# Fitting a minibinder to a bacterial kinase

The surface this binder covers belongs to a serine/threonine protein kinase from Eubacteriales. It consists of an exposed strand and the helices beside it, with nonpolar and aromatic side chains bordered by charged ones. Every structure and outcome here is computed, and none comes from a binding measurement.

Target sequence: MDMENERIIKEYIEGDTVYEMVLKDRPLEECLRQVKEMCRLLYAADMNIDYFPTNFIMCDGVLYYVDYECNRYMEEWNFENWGVKYWSKTPEFFKYVEEHP

Starting binder, 94 residues: NNNGNRLYLLMVLDKKAYEEGRRRVLSMALFETLAEARRRMRRVVKIYREIVPLLLEGDKDAEPGDLEVVIYEYRVDPRTGRARLVRRYRYRRR

Predicted structure:
Amino acid sequence: MDMENERIIKEYIEGDTVYEMVLKDRPLEECLRQVKEMCRLLYAADMNIDYFPTNFIMCDGVLYYVDYECNRYMEEWNFENWGVKYWSKTPEFFKYVEEHP
Amino acid sequence: NNNGNRLYLLMVLDKKAYEEGRRRVLSMALFETLAEARRRMRRVVKIYREIVPLLLEGDKDAEPGDLEVVIYEYRVDPRTGRARLVRRYRYRRR
């Protein structure tokens, strides 16, 4: 059920996910700038979100996070130590792509 | 703008889950002006009102009022990059 709601929300926020942008080799500089600004606010509030790139949509120059998860901050799972490796064509990114054709 | 380094974080929260400690953020976006944040807040509210029946099917106790839509205004210190919350703008029904 959560997958259906997520799909509907993503249809209303028109744009590519960051995951799709990485696959298409589109420039990510603005996406990275915006998520890093989000991180500054989130970390100060003792929060992490799921930084995996399927959860972010660039729409009309604005990066949207669309998911159902928000967790207590843990340095191991923050953007710099975990999420960023999936925001480019890394071995970890391609492993995910191979597992989800 | 006259704000000095200001950022506006739009959040849509599942208020009931959040009050229960489950920390459920349904969406989030960051803006550099309040005007842009308010414009997008109205769009987001329209979207969630249209899918509330689907949310009710998946959450039997969910009601339209269980969503909280807030813009958090932060002042960012340009020297340190640290952000301080200075104000909240809550969506209010008309």

Each mutant carries one or two swaps in the binder and is compared with the working design, the best so far. Swaps carry forward only where stated.

## Serine at 28, histidine at 48

What happens with serine in place of Met28 and histidine in place of Tyr48?

The pair is predicted to destabilize the complex greatly, and no reliable binding arrangement emerges. Met28, in the binder's second strand, lies against the target's Leu42, Ile49 and Tyr65, while Tyr48, in its second helix, covers target Ile9. Smaller, more polar side chains probably leave these greasy patches poorly covered, though either swap could be responsible.

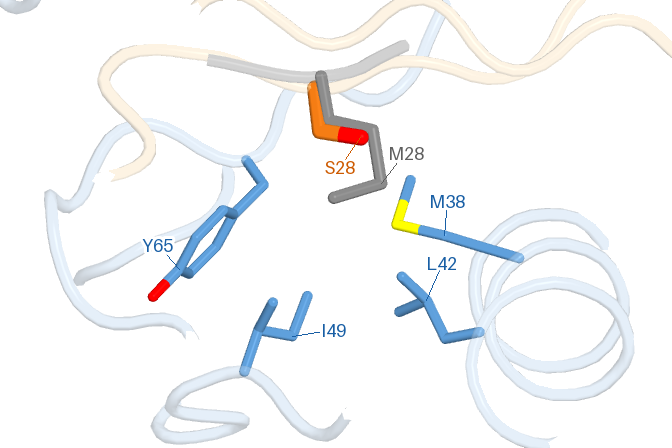
Serine (orange) in place of Met28 (gray), with target Met38, Leu42, Ile49 and Tyr65 in blue. Each close-up shows one of several predicted models, with close polar atoms joined by dashes; the text counts only contacts that most of the models share.

## Glutamate at 83

How does glutamate in place of Ala83, in the fourth strand, fare?

Predicted stability stays about the same. Alanine only grazes target Leu41, whereas glutamate rests against it and forms a salt bridge with target Arg40. The bridge from binder Glu32 to target Arg33 disappears, perhaps cancelling the gain.

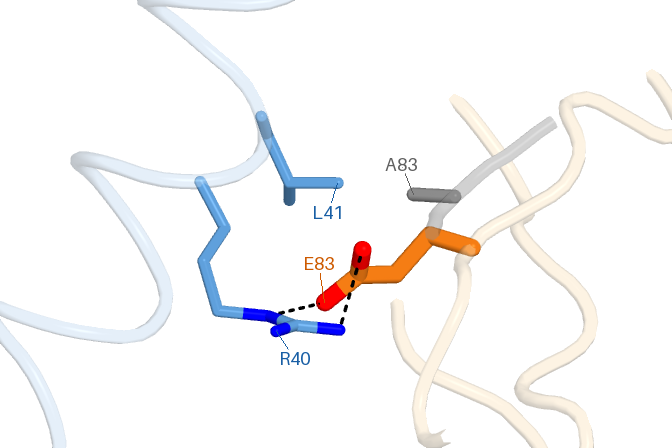
Glutamate in place of Ala83, beside target Arg40 and Leu41.

## Valine at 27

What does valine in place of Ser27 do in the second strand?

It is predicted to stabilize the complex, and it joins the working design. Serine hardly reaches target Tyr65, but valine settles against target Ile9. Binder Arg40 also gains a hydrogen bond to the backbone of target Cys59. Valine favors strands and supplies nonpolar surface, both plausible reasons for the improvement.

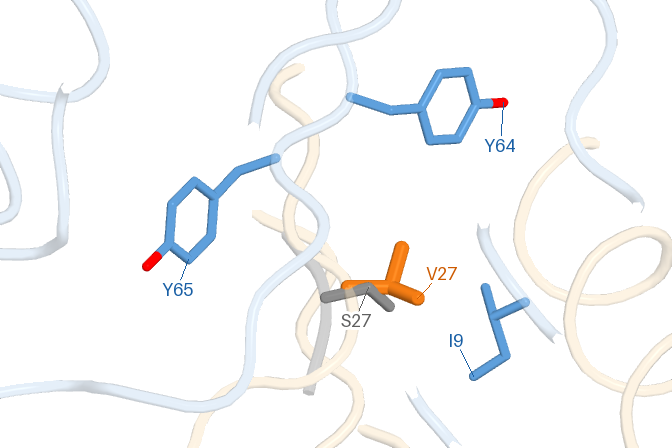
Valine in place of Ser27, with target Ile9, Tyr64 and Tyr65.

## Valine at 51, isoleucine at 62

What follows from valine in place of Ile51 and isoleucine in place of Ala62?

The modelled complex is about as stable as before. In the second helix, the shorter valine keeps target Tyr12 but loses Ile8. Loop position 62, previously without a lasting contact, now brushes target Asp2 and Asn5. The salt bridge from binder Arg43 to target Asp60 goes, with no evident net cost.

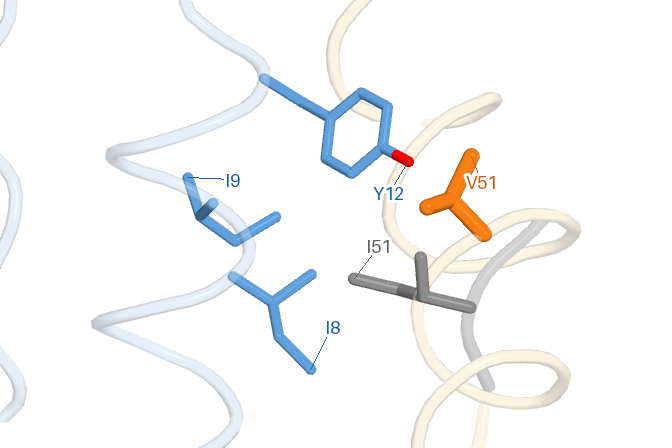
Valine in place of Ile51, near target Ile8, Ile9 and Tyr12.

## Aspartate at 32, isoleucine at 74

How does the complex respond to aspartate in place of Glu32 and isoleucine in place of Tyr74?

A large destabilization is predicted. Glu32 reaches from a loop to pair with target Arg33; the shorter aspartate loses that salt bridge and sits near the like charge of target Glu37. In the third strand, isoleucine keeps tyrosine's contact with target Leu41, but binder Leu9 loses its own. Repulsion and looser packing may both contribute.

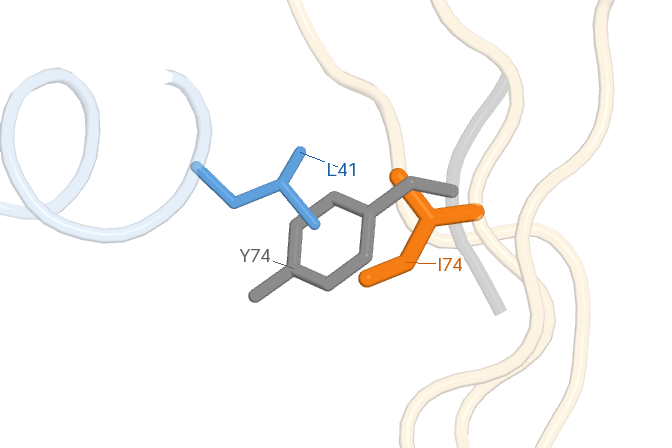
Isoleucine in place of Tyr74, beside target Leu41.

## Isoleucine at 29

What is the effect of isoleucine in place of Ala29, in the second strand?

This swap is predicted to destabilize the complex. Both residues lie against target Tyr64. Although the mutant gains packing elsewhere, binder Arg40 loses its hydrogen bonds to the backbone of target Cys59 and Asp60, suggesting that the added bulk shifts the binder.

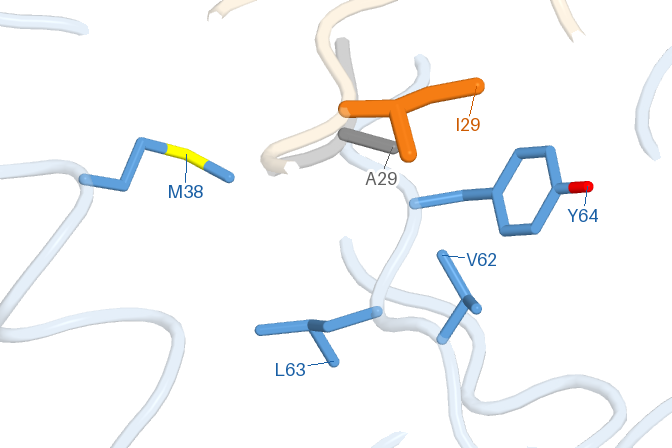
Isoleucine in place of Ala29, with target Met38, Val62, Leu63 and Tyr64.

## Methionine at 22, leucine at 81

What comes of methionine in place of Arg22 and leucine in place of Gly81?

Little changes in predicted stability. Loop position 22 has no persistent partner with either side chain. In the fourth strand, glycine's backbone hydrogen bond to target Arg40 gives way to a glancing touch, so that bond appears dispensable.

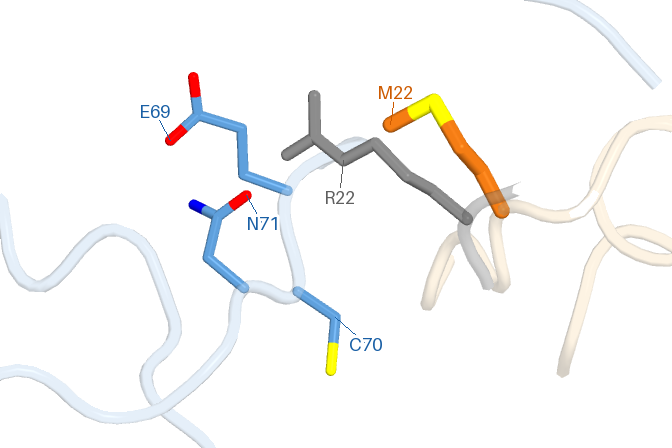
Methionine in place of Arg22, with target Glu69, Cys70 and Asn71.

## Arginine at 25, tryptophan at 31

How do arginine in place of Val25 and tryptophan in place of Phe31 fare?

Together they are predicted to destabilize the complex severely. Loop residue Val25 rests on target Cys70, whereas arginine lies against target Asn5. In the second strand, tryptophan keeps phenylalanine's contact with target Val62 and adds Tyr64. Binder Leu9 and Leu30 lose target Leu41 and Met38, respectively, so one or both larger residues may displace the binder.

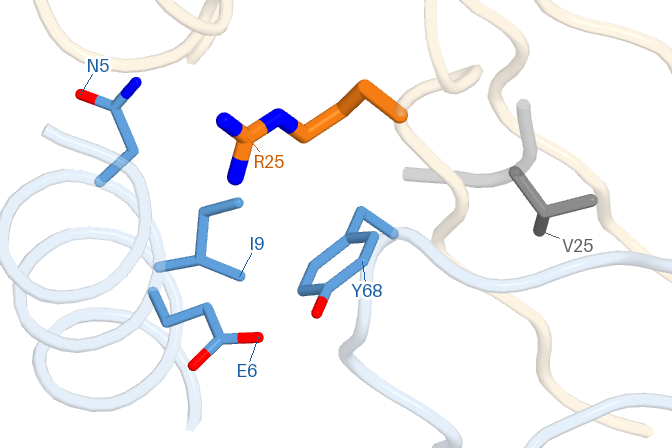
Arginine in place of Val25, with the old binder overlaid on the new pose and target Asn5, Glu6, Ile9 and Tyr68 drawn.

## Lysine at 47, leucine at 83

What happens with lysine in place of Ile47 and leucine in place of Ala83?

The prediction is a far less stable complex. Lysine, in the second helix, still meets target Tyr12, and leucine covers target Arg40 and Leu41 more fully than alanine. However, binder Leu26 loses its backbone hydrogen bond with target Asp67. Weakened strand pairing or a charge in a formerly nonpolar contact could explain the result, but neither swap is tested alone.

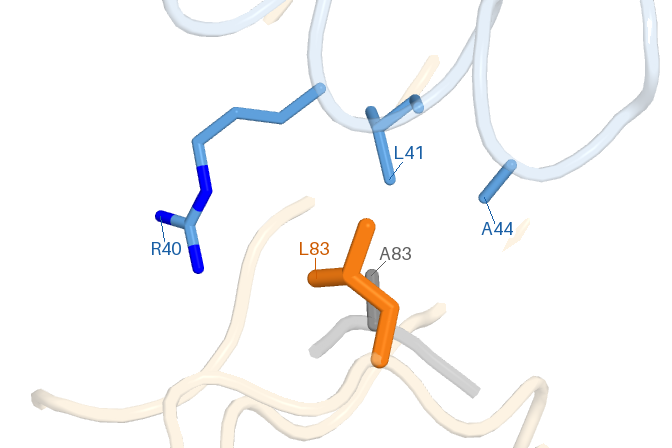
Leucine in place of Ala83, near target Arg40, Leu41 and Ala44.

## Glutamine at 29

What does glutamine in place of Ala29 do?

It is predicted to destabilize the complex greatly. Alanine sits against target Tyr64, but the mutant cannot be placed on the target with confidence. Since isoleucine also does poorly here, space seems limited, and burying a polar amide may add a further penalty.

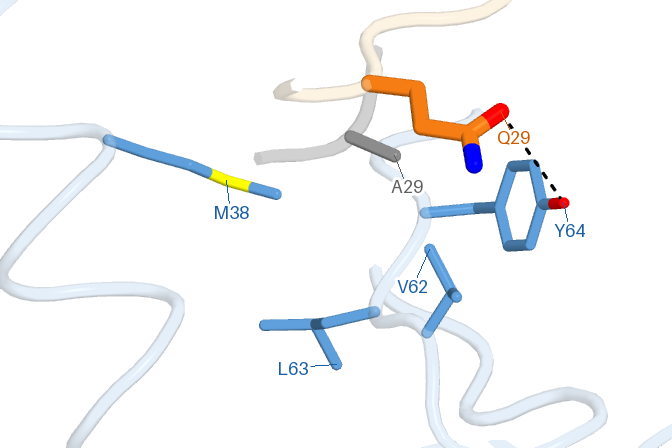
Glutamine in place of Ala29, with target Met38, Val62, Leu63 and Tyr64.

## Valine at 30, alanine at 55

What follows from valine in place of Leu30 and alanine in place of Leu55?

These swaps are predicted to stabilize the complex, and both enter the working design. Position 30 keeps target Met38 and trades Glu37 for Leu41, while binder Met28 gains target Met38 and loses Ile49. In a loop, Leu55 lies on target Asn5 and Ile8, but alanine merely skims Ile8. A compact valine may seat the second strand better, although the credit cannot be divided.

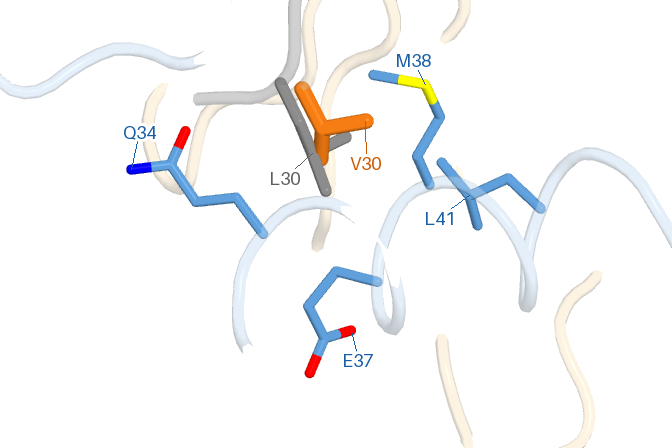
Valine in place of Leu30, among target Gln34, Glu37, Met38 and Leu41.

## Asparagine at 40, aspartate at 54

How does the complex respond to asparagine in place of binder Arg40 and aspartate in place of Leu54?

Stabilization is predicted, so the working design takes both. In the second helix, asparagine keeps arginine's hydrogen bond to target Tyr64 and also nestles against that residue, giving up target Cys59, Asp60 and Val62. Loop position 54 has no steady partner before or after, and aspartate may suit its exposure to water. The contacts alone do not explain the gain.

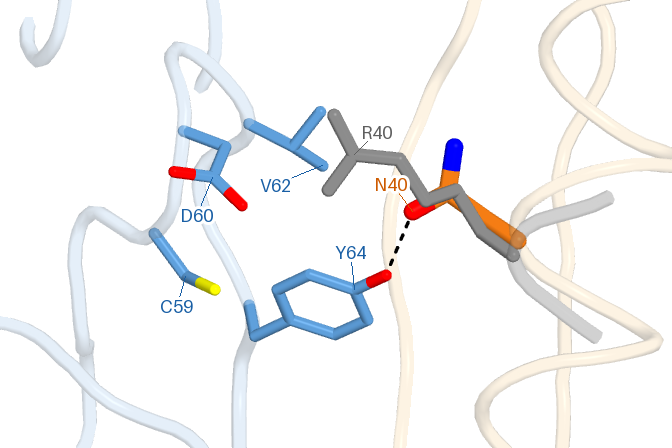
Asparagine in place of binder Arg40, with target Cys59, Asp60, Val62 and Tyr64.

## Phenylalanine at 32, asparagine at 61

What comes of phenylalanine in place of Glu32 and asparagine in place of Asp61?

Computed stability is essentially unchanged. Glutamate pairs with target Arg33 but lies near the negative Glu37. Phenylalanine leans on both, plausibly removing an attraction and a repulsion together. Loop position 61 makes no lasting contact either way.

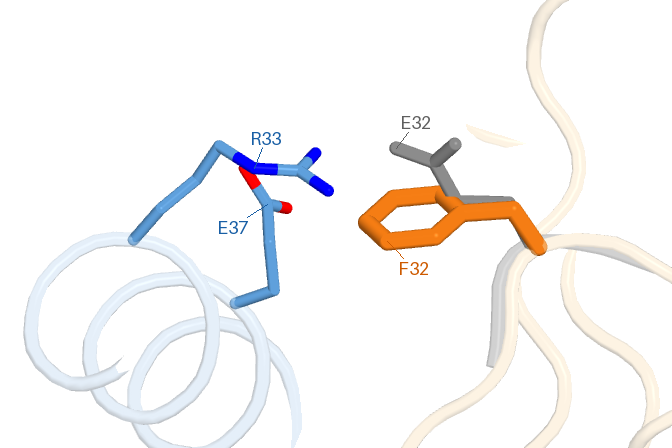
Phenylalanine in place of Glu32, beside target Arg33 and Glu37.

## Isoleucine at 76

What is the effect of isoleucine in place of Val76, in the third strand?

The swap is predicted to be neutral. Both side chains rest against target Arg40, and the extra carbon finds no new partner.

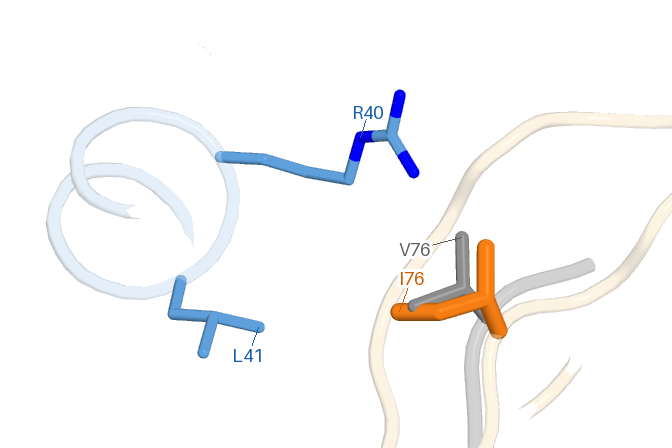
Isoleucine in place of Val76, near target Arg40 and Leu41.

## Leucine at 86

How does leucine in place of Val86, in the fourth strand, fare?

Predicted stability holds level. Neither residue consistently touches the target, which probably explains why this mild swap matters little.

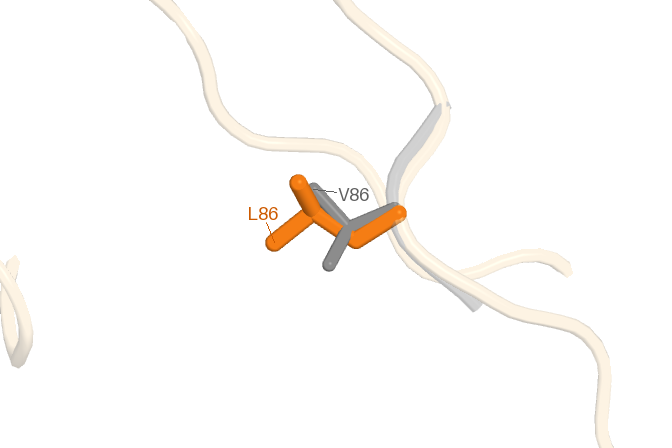
Leucine in place of Val86, with no target residue near enough to draw.

## Phenylalanine at 32, arginine at 53

What happens with phenylalanine in place of Glu32 and arginine in place of Pro53?

This combination is predicted to destabilize the complex. Phenylalanine again exchanges the salt bridge for packing on target Arg33 and Glu37, and position 53 has no steady contact in either form. Backbone pairing shifts, as binder Leu26 releases target Asp67 and binder Val25 bonds to target Tyr68. Because Phe32 is tolerated in the earlier pair, losing proline's restraint on its loop is the likelier cause, though unproven.

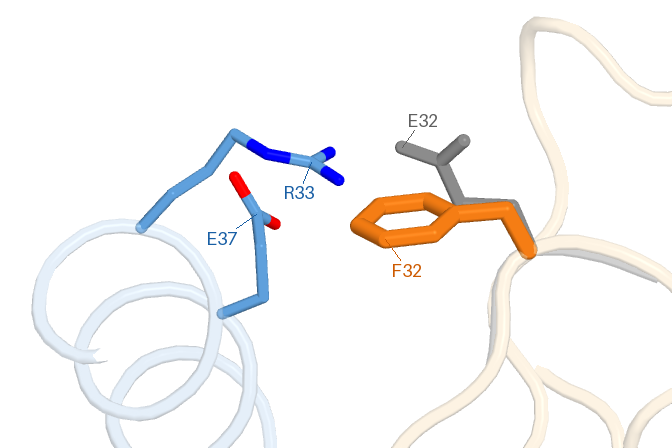
Phenylalanine in place of Glu32, with target Arg33 and Glu37.

## What this target wants from a binder

The best design carries Val27, Val30, Asn40, Asp54 and Ala55, and its complex is predicted to be far more stable than the starting one.

Final sequence: NNNGNRLYLLMVLDKKAYEEGRRRVLVMAVFETLAEARRNMRRVVKIYREIVPDALEGDKDAEPGDLEVVIYEYRVDPRTGRARLVRRYRYRRR

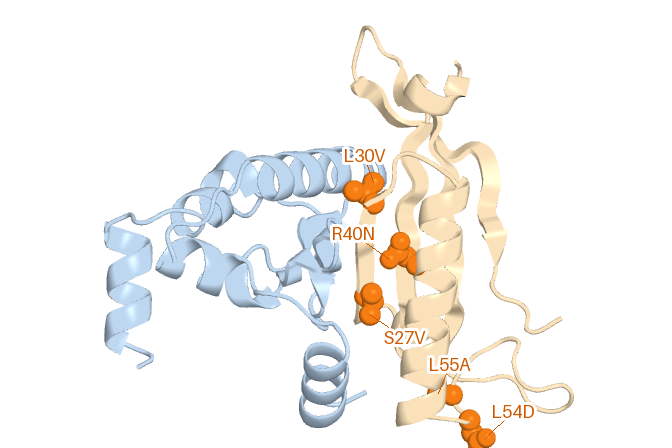
The whole final complex, with the target pale blue, the binder pale orange and side chains that differ from the start as orange spheres.

The predictions favor a binder strand that pairs with the target's backbone, Leu26 with target Asp67 and Met28 with target Tyr65. Its side chains are nonpolar and closely sized. Val27, the only gain traced to a single swap, meets target Ile9 and Tyr64. Met28 reaches target Met38 and Leu42, a small Ala29 fits against target Tyr64, Val30 covers target Met38, and Phe31 covers target Val62.

Around this strand, the favored design keeps hydrophobic or aromatic residues at 7, 9 and 74 over target Leu41, and at 47, 48 and 51 over target Ile9 and Tyr12. A polar side chain at 40 hydrogen-bonds to target Tyr64. Binder positions 76, 83 and 86 tolerate the single swaps tried, without predicted benefit.

The predictions argue most directly against enlarging Ala29. With less certainty, since these swaps come in pairs, they disfavor more polar or charged residues at 25, 28, 47 and 48, tryptophan at 31, aspartate at 32, isoleucine at 74, leucine at 83 and arginine at 53. Extra local contact offers little predicted benefit when the central strand or its neighbors lose their fit.